Researcher: How does a helical binder grip a surface where greasy side chains lie among acids and bases? That is the problem posed by this site on the molybdopterin synthase sulfur carrier subunit from seed plants.

The target sequence is: MDKEVITKIESDDTSSVEIKVLLFARARELAGVPDLTLKMPSGSTTQKCMDELVLKFPSLEEVRCCVVLALNEEYTTDSAIVQHRDELAIIPPISGG

The starting minibinder, 89 residues long, is: ESKAIEELKRIIEKIEAIIAKLEIILKSPKGGDGVSEELEELANELIKLLRQLRKLKKEVEDDEDRDFIETAIDKVIAAIQKIKEALNQ

Computed backbone of the complex, before any changes:
Amino acid sequence: MDKEVITKIESDDTSSVEIKVLLFARARELAGVPDLTLKMPSGSTTQKCMDELVLKFPSLEEVRCCVVLALNEEYTTDSAIVQHRDELAIIPPISGG
Amino acid sequence: ESKAIEELKRIIEKIEAIIAKLEIILKSPKGGDGVSEELEELANELIKLLRQLRKLKKEVEDDEDRDFIETAIDKVIAAIQKIKEALNQ
């Protein structure tokens, strides 16, 4: 099967992926946006995505240890591999009660 | 607007049903092999409802309805976090 018949889009190859990040609760407040697009190397884990988010928004360090991650509306861990056009939800706890 | 409130009522009923199941599981389930899978299924249901609430919040115009939806969002997030804690045991 010839992959060149399928597409000429270079950004869709194995070198990088783009995902949509959804920020909930305190994460939305800390980042100041409800969502964003994140470009990551192909093969990136959800943990690496979170590392990149903290680089972009250092204030997210406050909640990184405590977030639940969801990929495409499914609970996931920090070791899942993200794919092109995935949606990653960042769900921190509501403040300590 | 009354359609959004009816949808909100349905979402609340689902949230309450899921939380009731969660409480039963957390009270009893030490040693069950299927417990982690059941907890993840409940988390997936809650995460879907969380996304629906976020969408609904954008559609309502009344501040009291938005505040009520925020309360529901907080309740769902608390339940998801309880599941995370249980899965990490």

Modeller: It has to cover the nonpolar patches while accommodating the charges around them, and here it uses helices 2 and 3. All structures and outcomes we discuss are computed, with no experimental confirmation.

Researcher: Each step mutates the binder, starting from the best design so far. What does Asn44Tyr in helix 2 do?

Modeller: Predicted binding is much weaker. Asn44 lies against the target's Glu74 and hydrogen-bonds to the backbone of its Tyr75. With tyrosine, the binder has no reliable placement. The ring may be too large for a spot where a short amide reaches the backbone.

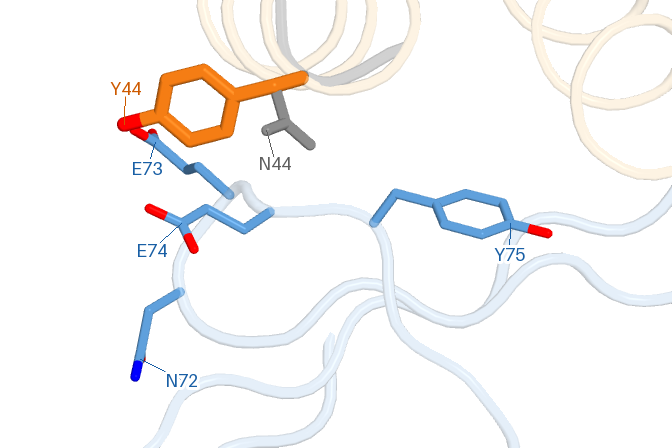
Asn44Tyr laid onto the earlier pose near the target's Glu74 and Tyr75, with the old side chain gray, the new one orange and target residues blue. Each close-up shows one of several predicted models, with close polar atoms joined by dashes; some don't hold up in repeat predictions, and the text doesn't count them.

Researcher: What about Glu40Gln + Ala43Phe, in the same helix?

Modeller: The pair ranks far worse and leaves the binding arrangement uncertain. Beforehand, Glu40 only grazes the target's Tyr75, while Ala43 rests against it. Phenylalanine could overfill the space that a methyl group occupies, but the mutations cannot be judged separately.

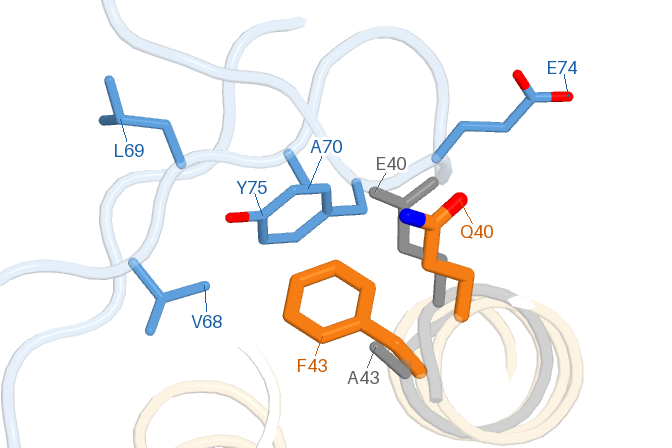
Glu40Gln + Ala43Phe with the target's Val68, Ala70 and Tyr75.

Researcher: And Ile77Met, over in helix 3?

Modeller: The modelled interface deteriorates. Ile77 sits against the target's Ile91 and Ile94. Methionine keeps both and also reaches Phe24, Ala25 and Pro92, so the contacts alone do not explain the loss. Perhaps a rigid, branched side chain fits better than a flexible one.

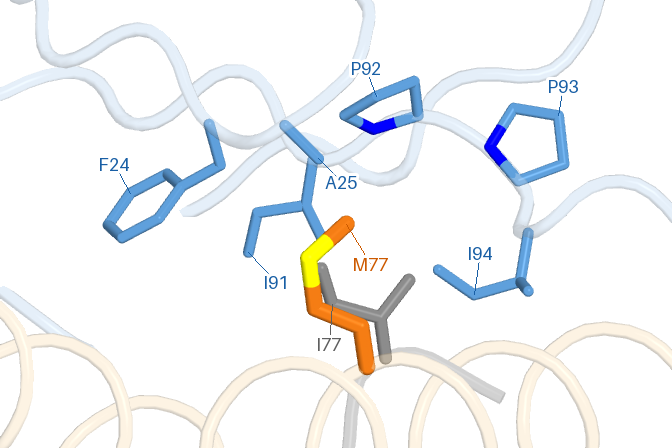
Ile77Met among the target's Phe24, Ala25, Ile91, Pro92 and Ile94.

Researcher: How does Leu87Tyr fare?

Modeller: It is predicted to weaken binding greatly. Leu87, in helix 3, leans on the target's Tyr75, and the variant finds no dependable position on the target. I infer that a longer, stiffer side chain is hard to fit beside that ring.

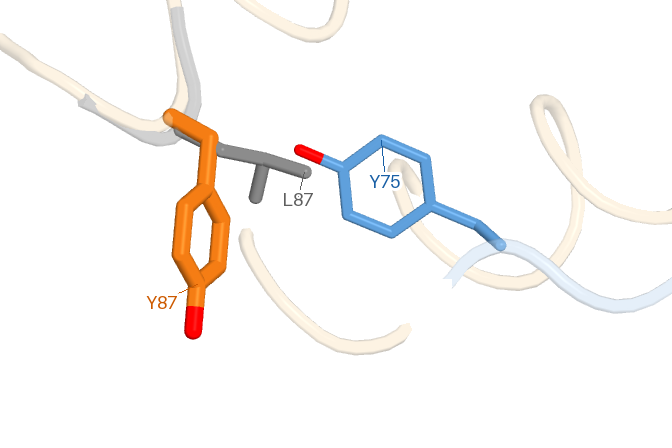
Leu87Tyr laid onto the earlier pose beside the target's Tyr75.

Researcher: Suppose helix 2 takes Ile47Phe + Leu50Val.

Modeller: That ranks far worse. Ile47 nestles against the target's Ala70, Glu73 and Tyr75, and Leu50 covers its Phe24 and Ile91. After the swap, no trustworthy complex emerges. Both replacements are hydrophobic, so shape probably matters, though either could be responsible. The starting design is still the best design so far.

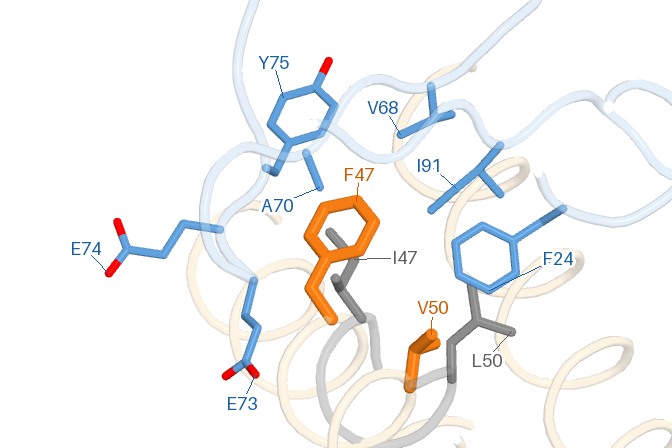
Ile47Phe + Leu50Val with the target's Phe24, Ala70, Glu73, Tyr75 and Ile91.

Researcher: What happens with Lys57His, further along that helix?

Modeller: Predicted binding is stronger, and His57 is carried forward. Lys57 puts a positive charge near the target's Arg28. Histidine, mostly neutral, makes no lasting contact, so the gain plausibly comes from relieving repulsion. Elsewhere, the binder's Arg54 gains a hydrogen bond to the target's Leu23 backbone, while its Lys84 loses those to the backbone of Cys66 and Val67.

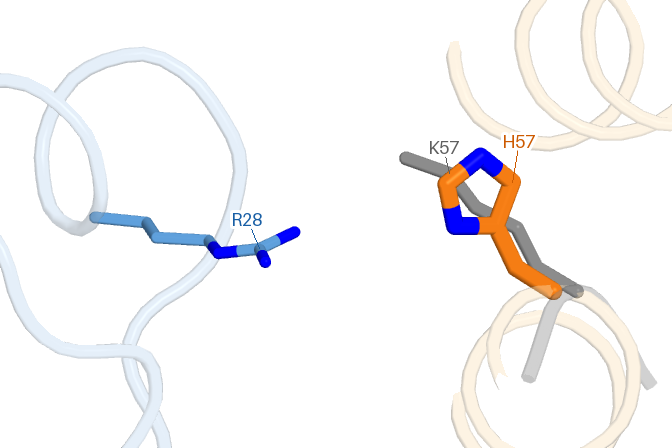
Lys57His and the target's Arg28.

Researcher: What of Ala43Arg + Asp74Asn, one in each helix?

Modeller: The modelled interface deteriorates sharply. Ala43 starts against the target's Tyr75 and Asp74 against its Ile94, but the variant's placement is too uncertain to read contacts from. Crowding by arginine is plausible, although the asparagine may contribute.

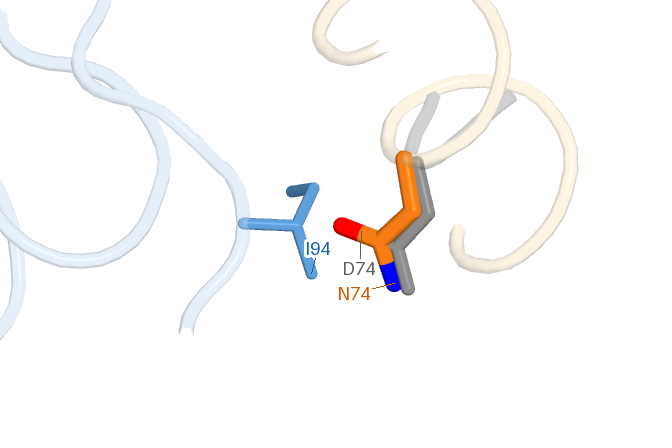
Asp74Asn laid onto the earlier pose near the target's Ile94.

Researcher: And Asp74Phe alone?

Modeller: It ranks about the same and is not kept. Phenylalanine meets the target's Ile94 just as aspartate does. Nearby contacts shuffle: the binder's Lys58 gains a salt bridge to the target's Asp35, for instance, while Arg54 loses its bond to Leu23. Position 74 apparently needs no negative charge, yet profits little from a ring.

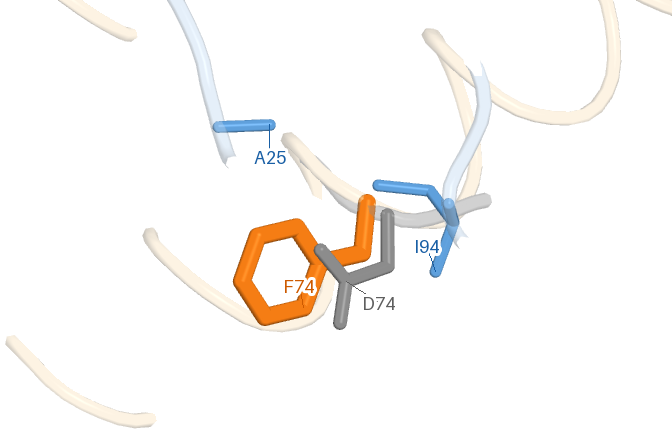
Asp74Phe near the target's Ala25 and Ile94.

Researcher: How about Thr71Arg + Gln81Asn in helix 3?

Modeller: Together they are predicted to weaken binding. Position 71 has no consistent contact with either side chain. Gln81 hydrogen-bonds to the target backbone at Cys66 and Ile91, whereas the shorter asparagine keeps only the packing against Pro93. The binder's Lys84 recovers its backbone bonds, evidently without compensating. Lost reach is the likely cause, though this step does not isolate it.

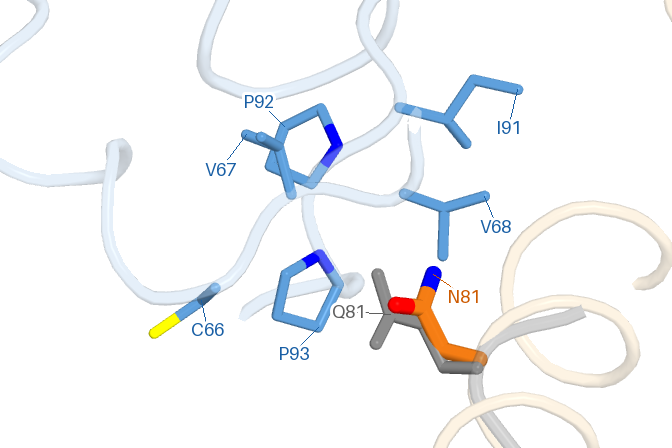
Gln81Asn with the target's Cys66, Ile91 and Pro93.

Researcher: What does Glu40Leu do?

Modeller: The modelled interface improves, so Leu40 joins His57 in the best design so far. Where glutamate only brushes the target's Tyr75, leucine settles against it. A nonpolar side chain probably covers the aromatic ring better than a carboxylate, which prefers water.

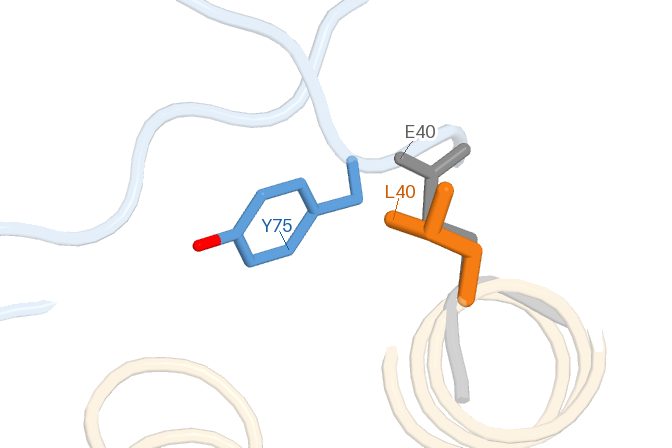
Glu40Leu beside the target's Tyr75.

Researcher: And Arg54Phe + Lys58Gln in helix 2?

Modeller: This ranks better, and both are carried forward. Arg54 lies on the target's Leu22 and Phe24 and hydrogen-bonds to the Pro34 backbone, and both it and Lys58 form salt bridges with Asp35. Afterwards, Phe54 spreads across Leu22, Phe24, Pro34 and Asp35, while Gln58 hydrogen-bonds to Asp35. The binder's Lys84 also regains its bond to Cys66, though Arg51 comes near the target's like-charged Lys20. Covering the nonpolar patch may be worth more than the salt bridges, but the credit belongs to the pair.

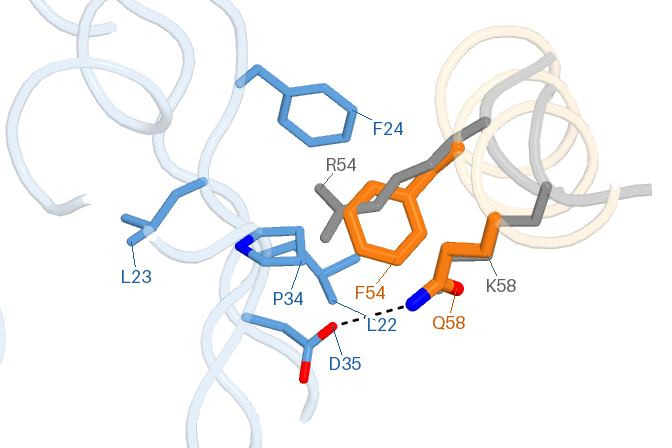
Arg54Phe + Lys58Gln with the target's Leu22, Phe24, Pro34 and Asp35.

Researcher: What comes of Asn44Val + His57Tyr?

Modeller: Predicted binding is far weaker, with no convincing arrangement of the two chains. His57 only skims the target's Arg28, whereas Asn44 bonds to its Tyr75 backbone, which a valine side chain cannot do. Since Asn44Tyr also ranks far worse, I suspect position 44, without ruling out Tyr57.

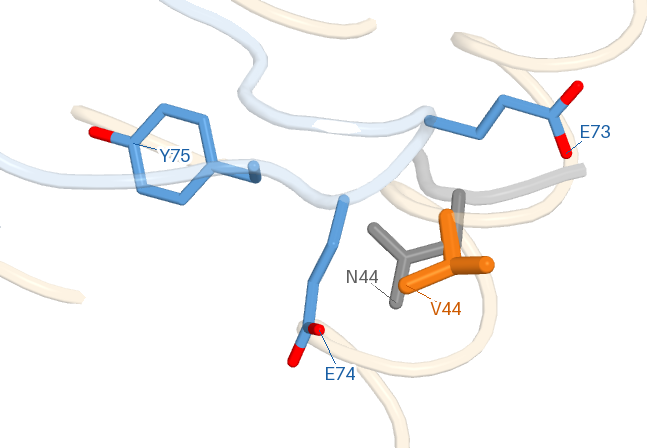
Asn44Val near the target's Glu73, Glu74 and Tyr75.

Researcher: What about Ile47Asn?

Modeller: It ranks much worse, and the binder shifts on the target. Isoleucine fits against the target's Ala70, Glu73 and Tyr75, but asparagine makes only glancing contact there. The binder's Leu50 comes off Phe24, and although Arg51 gains a salt bridge to Glu73, that does not make up the loss. Isoleucine's nonpolar shape seems to hold helix 2 in place.

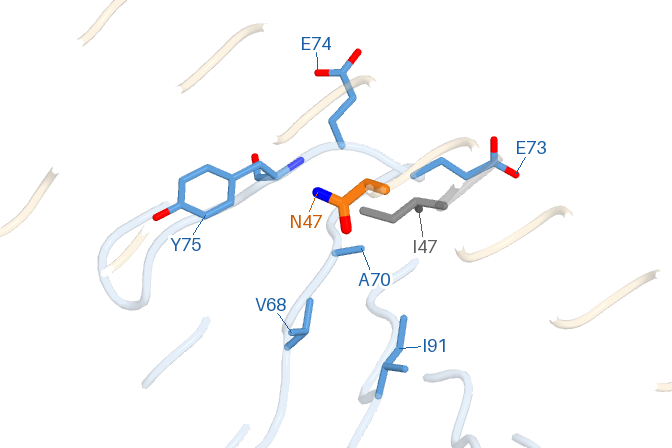
Ile47Asn among the target's Val68, Ala70, Glu73 and Tyr75.

Researcher: And His57Phe?

Modeller: Predicted binding is essentially unchanged, so histidine stays. Either ring makes only slight contact with the target's Arg28. That fits the idea that the earlier gain comes from removing lysine's charge, with nothing special required of histidine.

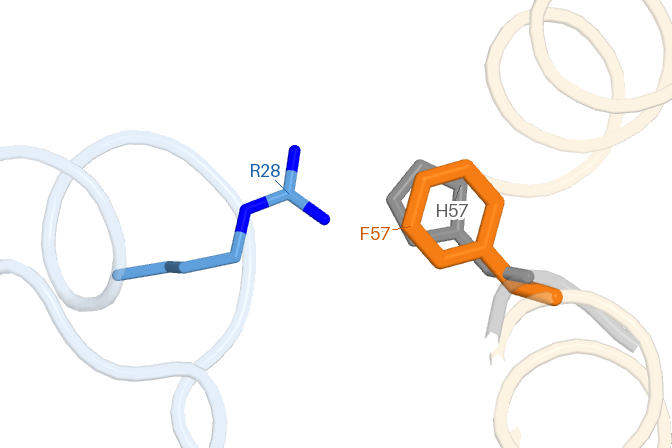
His57Phe and the target's Arg28.

Researcher: How does Leu50Asp fare?

Modeller: The modelled interface deteriorates badly. Leucine touches the target's Phe24 and Ile91, while aspartate retains only Phe24, and the binder's Arg51 loses its packing on Leu22. Placing a carboxylate against this greasy surface probably costs it water without offering a partner in return.

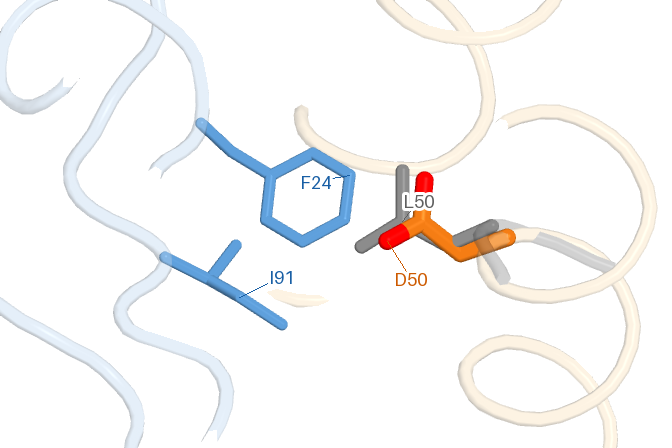
Leu50Asp with the target's Phe24 and Ile91.

Researcher: What does Lys55Thr do?

Modeller: It ranks about level and is not adopted. Although it lies in helix 2, position 55 makes no sustained contact as lysine or threonine, which presumably explains the indifference.

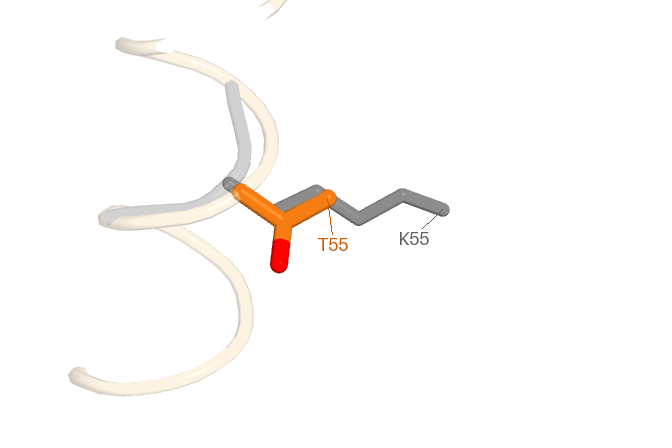
Lys55Thr, with no target residue close enough to be drawn.

Researcher: Which design is best overall?

Modeller: The one carrying Glu40Leu + Arg54Phe + Lys57His + Lys58Gln. It ranks far better than the start, and its interface is predicted with confidence.

Its sequence is: ESKAIEELKRIIEKIEAIIAKLEIILKSPKGGDGVSEELLELANELIKLLRQLFKLHQEVEDDEDRDFIETAIDKVIAAIQKIKEALNQ

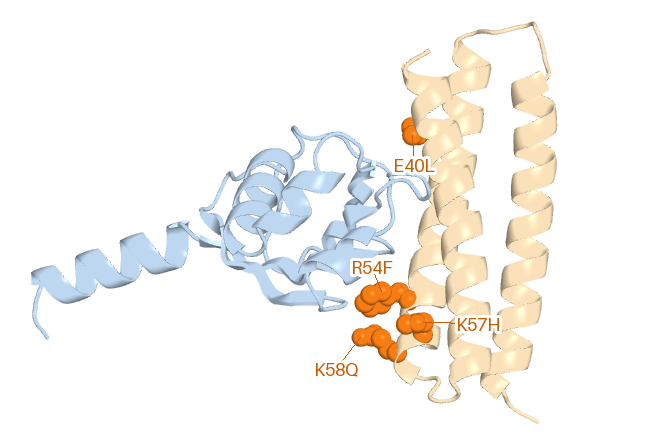
The whole final complex, with the target pale blue, the binder pale orange and the side chains that differ from the start as orange spheres.

Researcher: So what does this target want from a binder?

Modeller: The predictions favor closely fitted nonpolar side chains at the center: binder Ile47 against the target's Ala70 and Tyr75, Leu50 on Phe24 and Ile91, and Ile77 on Ile91 and Ile94. Around the target's Tyr75, they favor leucine at binder positions 40 and 87, and probably a small residue at 43. Phe54 over the target's Leu22 and Phe24 is favored together with Gln58 beside Asp35.

They also favor amides that reach the target backbone, namely binder Asn44 and, less certainly, Gln81, plus a neutral residue at 57 near the target's Arg28. Positions 55 and 74 look more forgiving. The things to avoid are polar or charged groups at 47 and 50, tyrosine at 44 or 87, methionine at 77, and a positive charge at 57.